# Tuning a minibinder against a CopG domain protein

The target is a ribbon-helix-helix protein, CopG domain-containing.

Target sequence: MGTLNVRTDQAMETALAKLTEGTGRTRSDAVRYAVLRTYKELLLEQATADAERLAADPDDQAEMLAIQRFMGVA

Starting binder: MDKKTLIIILKYLGRLSGNTELIEKFIKKVENGEFTYKDREIPYRLAKQVLRYYKQNDSIKDSERRKDAISLLERFLEFLELEREQ

Backbone model:
């Protein structure tokens, strides 16, 4: 937990106004949402890249079967 | 959140678990905008089970494959934890 101090410019002030206008949300809420949304998108993008590398690995099919056996499915 | 990205990860989990029918049910919910907090629990538990496999078998792997799989699962689990808190 902490405080964040951010220098803004006109573009950021315009966006903050749009994100809070008529909603009852604070500027702090808008910043928190934007940061967390951006980080969640980054996590998914990185996980997708990992999944694509795994699928391209020649050992993927054999590992898949080993995992299924470990979990008691196959 | 990007629906395509989440669907790719869910398809990967379905392949890993051998339970593609269950995972396809969640994929349909994502496509329809119906995926909710309650829907995240089963993918969460499945991801943790697969992660346990990779961590229990670390003695035979320094492979990049094992590292990529652990990275995938840990990032997905962190994403789901952040969604739970929202």

Every structure and every change in binding described here is predicted by computation, and none is measured at the bench.

## The binder's third and fourth helices

We begin with two substitutions in the binder, Q56N and R75K, and computed binding stays about level. On the third helix, the shorter Asn56 gives up glutamine's contact with the target's Phe70. On the fourth, Lys75 keeps arginine's salt bridge to target Asp50 but loses its hydrogen bond to Gln46. Those losses appear affordable. The starting design remains our reference, the best design so far, on which each round builds.

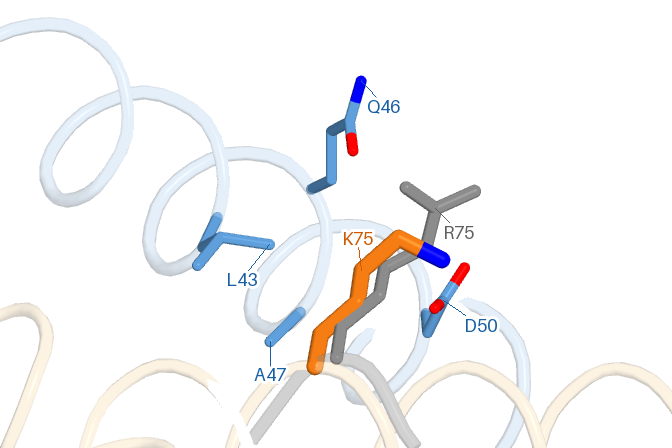
R75K near target Leu43, Gln46, Ala47 and Asp50, with the old side chain gray, the new one orange and target residues blue. Dashes in these pictures mark polar contacts in a single prediction; the description keeps to bonds found in a majority of the models.

Next come Q56G and L72R, and predicted affinity is far lower. The binder's Leu72 normally rests against target Ala47, Asp50 and Ala51, while the variant cannot be placed reliably at all. A long, charged arginine may fit poorly against the small alanines, and glycine may weaken the third helix, but this round cannot separate the two effects.

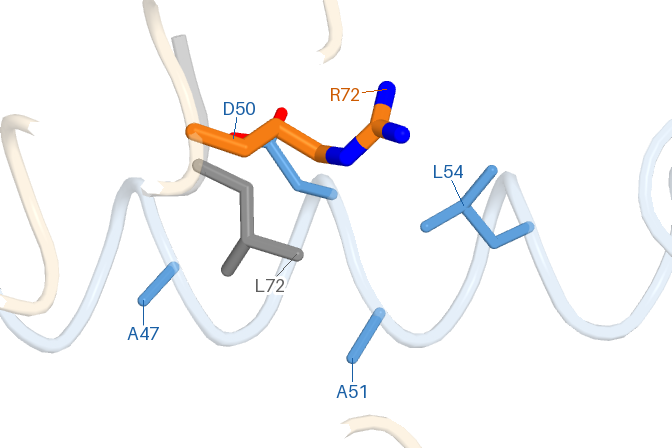
L72R beside target Ala47, Asp50, Ala51 and Leu54.

## Around the target's Met71, and back along the fourth helix

Round three brings N19Y, and computed binding goes up. Asn19, in a binder loop, has no lasting contact with the target. Tyrosine reaches target Met71 and Val73 and forms a hydrogen bond to the Met71 backbone. Its ring plausibly covers these hydrophobic side chains while its hydroxyl offers a polar partner. We carry N19Y forward in the new reference.

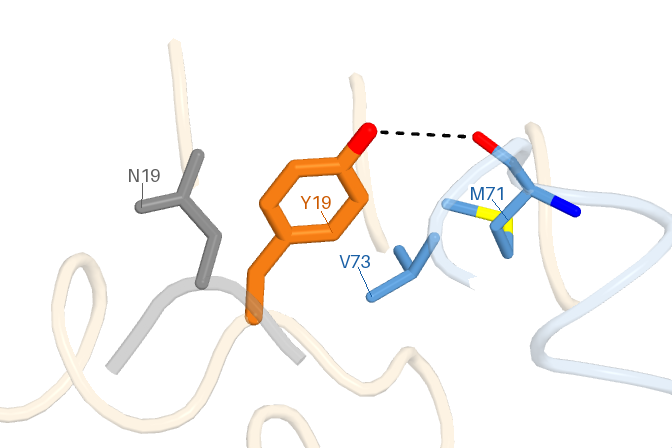
N19Y with target Met71 and Val73.

The pair L46I and R75Y is predicted to diminish binding sharply. In the reference, binder Leu46 only grazes target Met71, while binder Arg75 lies against target Leu43 and hydrogen-bonds to Gln46. No dependable complex emerges for the variant. A rigid ring may be a poor replacement for flexible arginine, or isoleucine's branching may disturb the third helix.

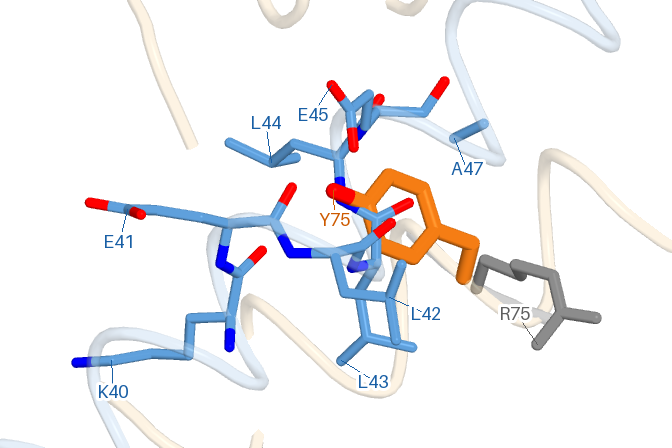
R75Y, with the variant laid onto the earlier design's pose, near target Lys40 through Glu45 and Ala47.

With Y53R alone, computed binding goes down steeply. Tyr53, on the binder's third helix, spreads across target Ala66, Ile67 and Phe70. Arginine instead meets Phe70 and Met71, hydrogen-bonding to the Phe70 backbone, and the binder's Tyr19 loses its hold on Met71. The likely lesson is that this nonpolar patch favors a broad ring, and new polar contacts do not make up for its removal.

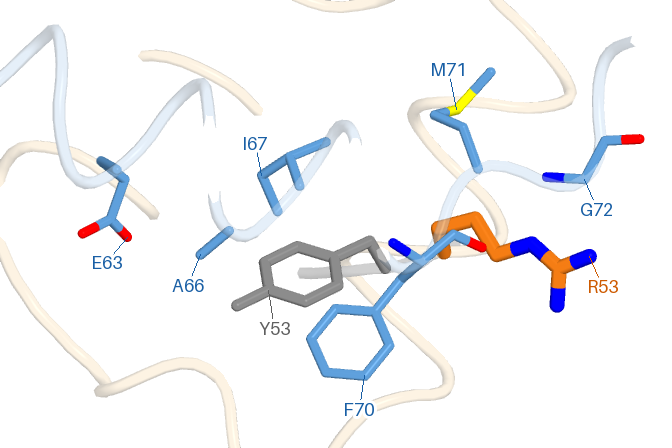
Y53R among target Glu63, Ala66, Ile67, Phe70 and Met71.

One helical turn away we have Q49Y, for which predicted affinity is lower. Glutamine and tyrosine both touch target Met71, but in the variant the binder's Tyr19 loses its hydrogen bond to that residue. Another large ring may crowd this corner, although contacts change elsewhere too.

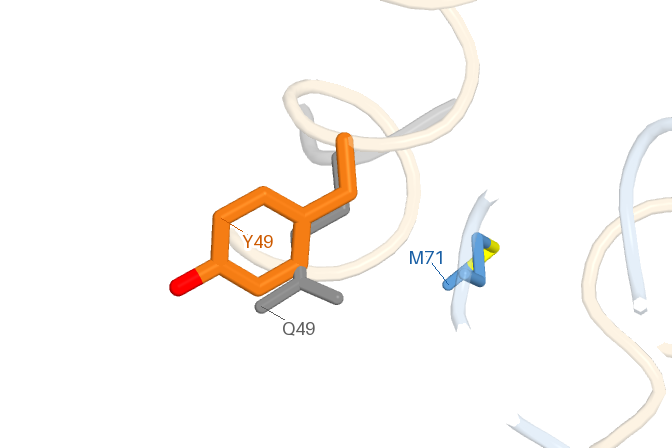
Q49Y next to target Met71.

Now take S17E with L72V: computed binding goes down a long way. Binder Val72 still meets target Ala47, Asp50 and Ala51, but the backbone hydrogen bond with Asp50 is gone. On the binder's first helix, Glu17 gains a backbone hydrogen bond with target Gln68, which serine only brushes, while nearby Tyr19 loses its bond to target Met71 and its contact with Val73. Either the shorter valine or a disturbed loop could be responsible.

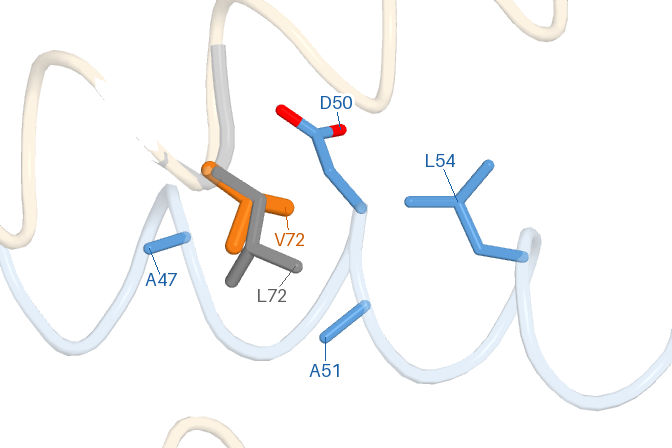
L72V facing target Ala47, Asp50, Ala51 and Leu54.

## The target's Leu44 face, acidic stretch and Met71 edge

In round eight, T5H is predicted to boost binding. Thr5, on the binder's first helix, contacts only target Leu44, whereas histidine extends to Glu45 and Thr48 as well. A larger, polar ring seems well matched to this partly hydrophobic, partly polar surface. Farther along, the binder's Tyr12 gains a hydrogen bond and its Arg15 a salt bridge, both with target Asp60. T5H joins N19Y in the reference.

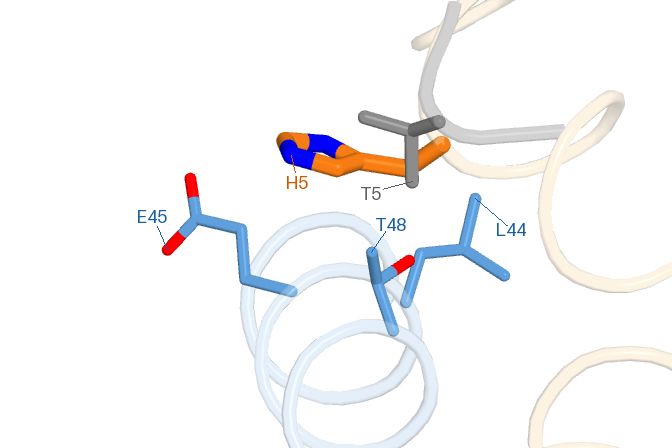
T5H alongside target Leu44, Glu45 and Thr48.

R65K and E83P, both on the fourth helix, leave predicted affinity essentially unchanged. Binder Arg65 forms salt bridges with target Asp57, Asp60 and Glu63, yet lysine retains only a contact with Leu54. Binder Pro83 trades glutamate's salt bridge with target Lys40 for a backbone hydrogen bond. These charge pairs may contribute little overall, perhaps because water serves exposed charges nearly as well. Neither substitution is kept.

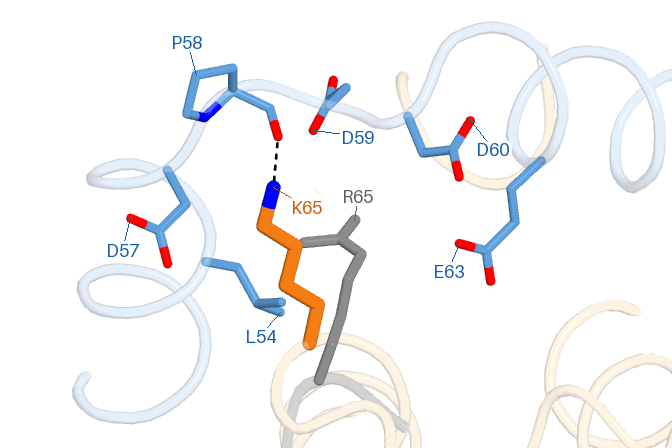
R65K near target Leu54, Asp57, Asp59, Asp60 and Glu63.

We return to the third helix with Q49E, and computed binding holds steady. Glutamate leans on target Met71 as the similarly shaped glutamine does, so the added charge seems to matter little. The reference keeps Gln49.

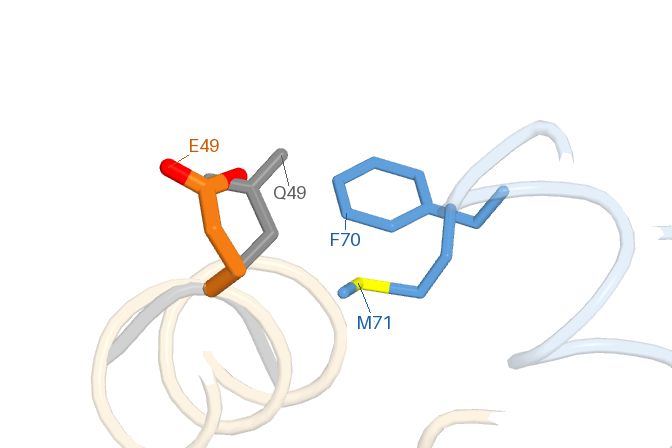
Q49E with target Phe70 and Met71.

What about Q49G? Predicted affinity is again about the same. Glycine scarcely reaches target Phe70 and Met71, and the binder's Tyr19 also loses its packing against Met71. Taken together, the substitutions at position 49 suggest that its side chain adds little, though a bulky one can interfere. The reference stands.

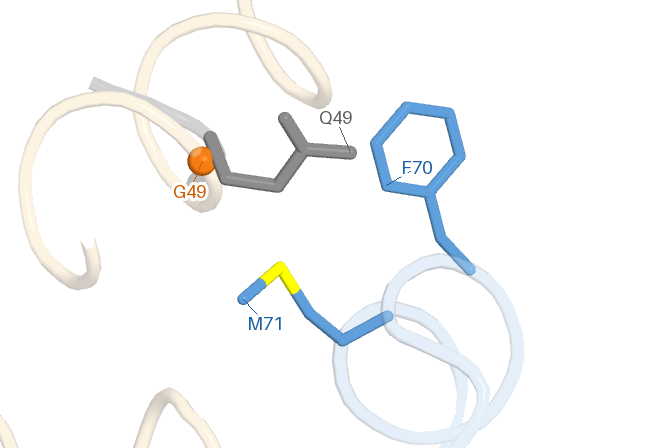
Q49G with target Phe70 and Met71.

Combining I9G with R75E is predicted to diminish binding greatly. Binder Ile9 sits against target Leu44 and Ala47, and glycine keeps neither contact. Binder Glu75 still touches target Leu43, but loses arginine's hydrogen bond to Gln46 and salt bridge to Asp50, and the whole binder shifts. Lost hydrophobic packing and a negative charge near Asp50 are both reasonable suspects.

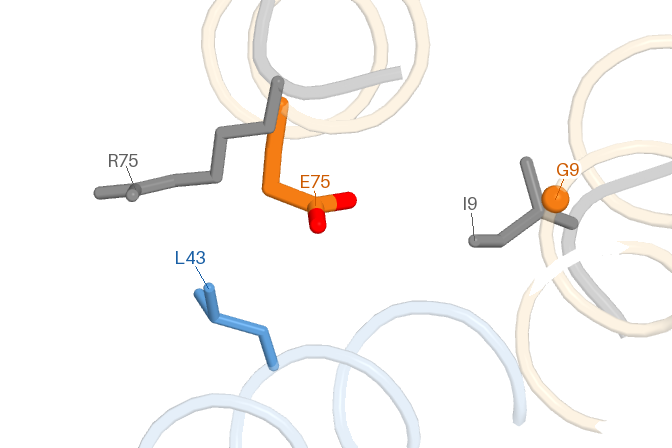
R75E and I9G with target Leu43, the old binder laid onto the new pose.

Round thirteen pairs R65S with D68A, and predicted affinity is higher. Binder Ser65 gives up arginine's salt bridges and simply touches target Asp60. Binder Ala68 keeps aspartate's contact with target Leu54, shedding both a salt bridge to Arg53 and a close approach to the negative Asp50. Meanwhile the binder's Tyr53 gains a hydrogen bond to target Glu63, and Tyr19 recovers its bond to target Met71.

Relief of charge repulsion is an attractive explanation, and alanine also suits a helix, but neither substitution is tested alone. Both enter the reference.

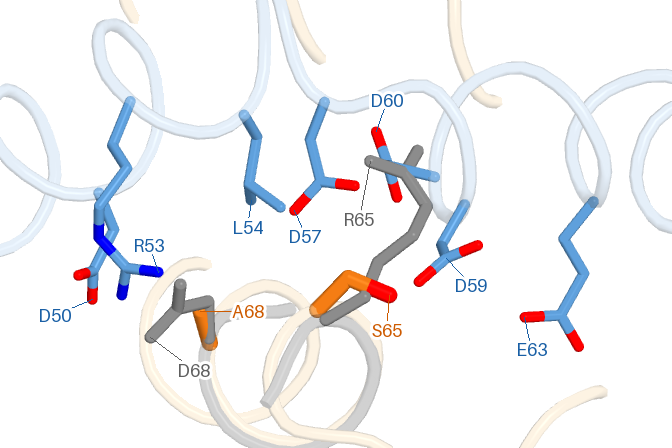
R65S and D68A amid target Asp50, Arg53, Leu54, Asp57, Asp60 and Glu63.

## Nonpolar contacts from the target's Ala47 to Ile67

With I9T and V50M, computed binding goes down. Binder Met50 preserves valine's contacts with target Ile67 and Met71, whereas binder Thr9 only skims target Leu44 and Ala47, where isoleucine sits firmly. That points toward the smaller, more polar threonine, although methionine's extra length may also carry a cost.

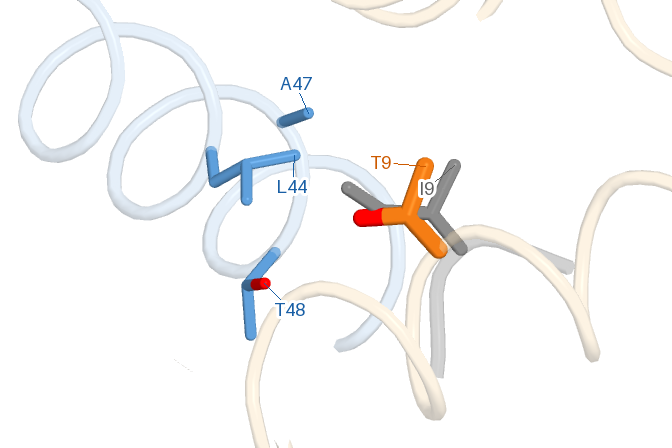
I9T opposite target Leu44, Ala47 and Thr48.

Next door, I8T makes no appreciable difference to predicted affinity. Either side chain contacts target Thr48, a partner that apparently does not demand a large hydrophobic residue. Ile8 stays in the reference.

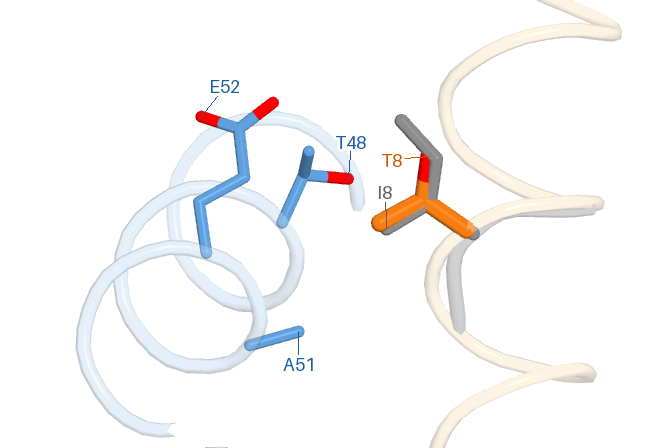
I8T near target Thr48, Ala51 and Glu52.

L72K, on its own, is predicted to diminish binding severely. The binder's leucine nestles against target Ala47, Asp50 and Ala51, and with lysine there is no trustworthy bound arrangement to inspect. Here we can assign the effect to position 72. Although Asp50 offers an opposite charge, the site seems to need leucine's nonpolar bulk, which also fits the rounds with arginine and valine.

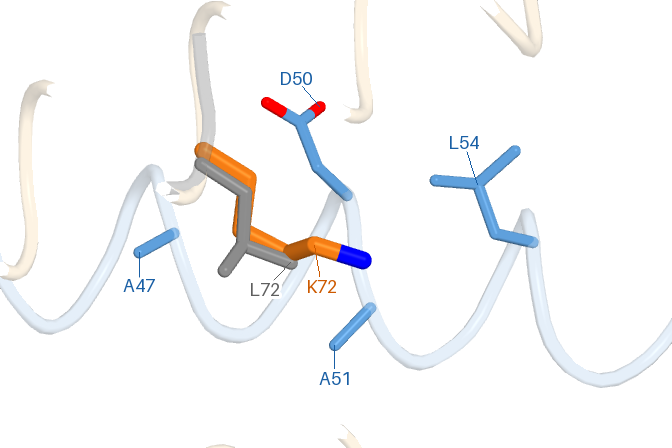
L72K beside target Ala47, Asp50, Ala51 and Leu54.

For L16A with R52S, computed binding is about where it was. Binder Ala16 keeps leucine's contact with target Met64 but not Ile67, and binder Ser52 hardly reaches the target's Phe70, on which arginine rests. These contacts may be secondary, or a new hydrogen bond from binder Ser71 to target Asp50 may compensate. The pair is not carried forward.

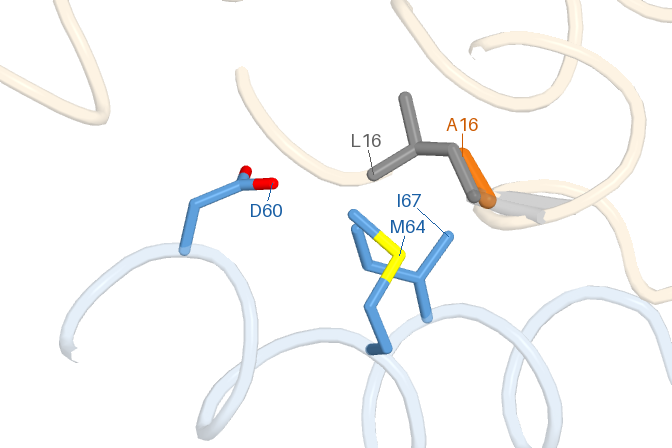
L16A near target Asp60, Met64 and Ile67.

## The interface as a whole

The best design carries T5H, N19Y, R65S and D68A. Its predicted affinity is far higher than that of the starting binder, and its interface is modelled with confidence.

Final binder: MDKKHLIIILKYLGRLSGYTELIEKFIKKVENGEFTYKDREIPYRLAKQVLRYYKQNDSIKDSESRKAAISLLERFLEFLELEREQ

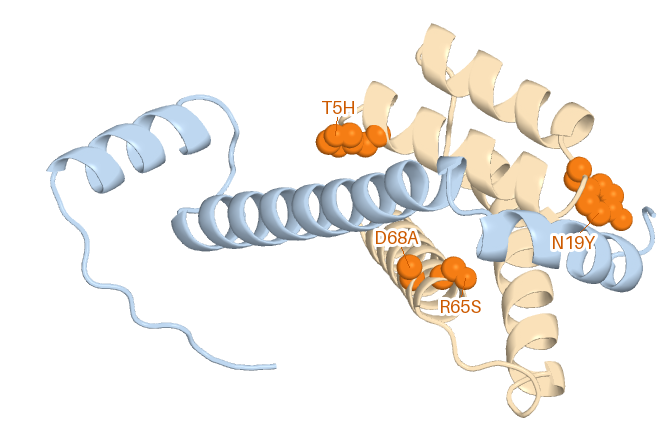
The final complex, with the target pale blue, the binder pale orange and the side chains changed by T5H, N19Y, R65S and D68A as orange spheres.

So what does this target want? The predictions favor hydrophobic anchors, most clearly the binder's Leu72 against target Ala47 and Ala51, and its Tyr53 across target Ala66, Ile67 and Phe70. Paired substitutions also suggest keeping a sizeable nonpolar residue at binder position 9 and a flexible, positive one at 75. Toward the ends of the interface, they reward rings with polar groups: binder His5 by target Leu44 and Thr48, and binder Tyr19 by target Met71 and Val73.

Small, neutral residues are favored as a pair at binder positions 65 and 68, even at the expense of salt bridges, while positions 8, 16, 49, 52 and 56 tolerate some trimming. The predictions argue against a positive charge at 53 or 72, a bulky ring at 49 and, less certainly, a shortened side chain at 9 or 72 or an acidic or aromatic one at 75.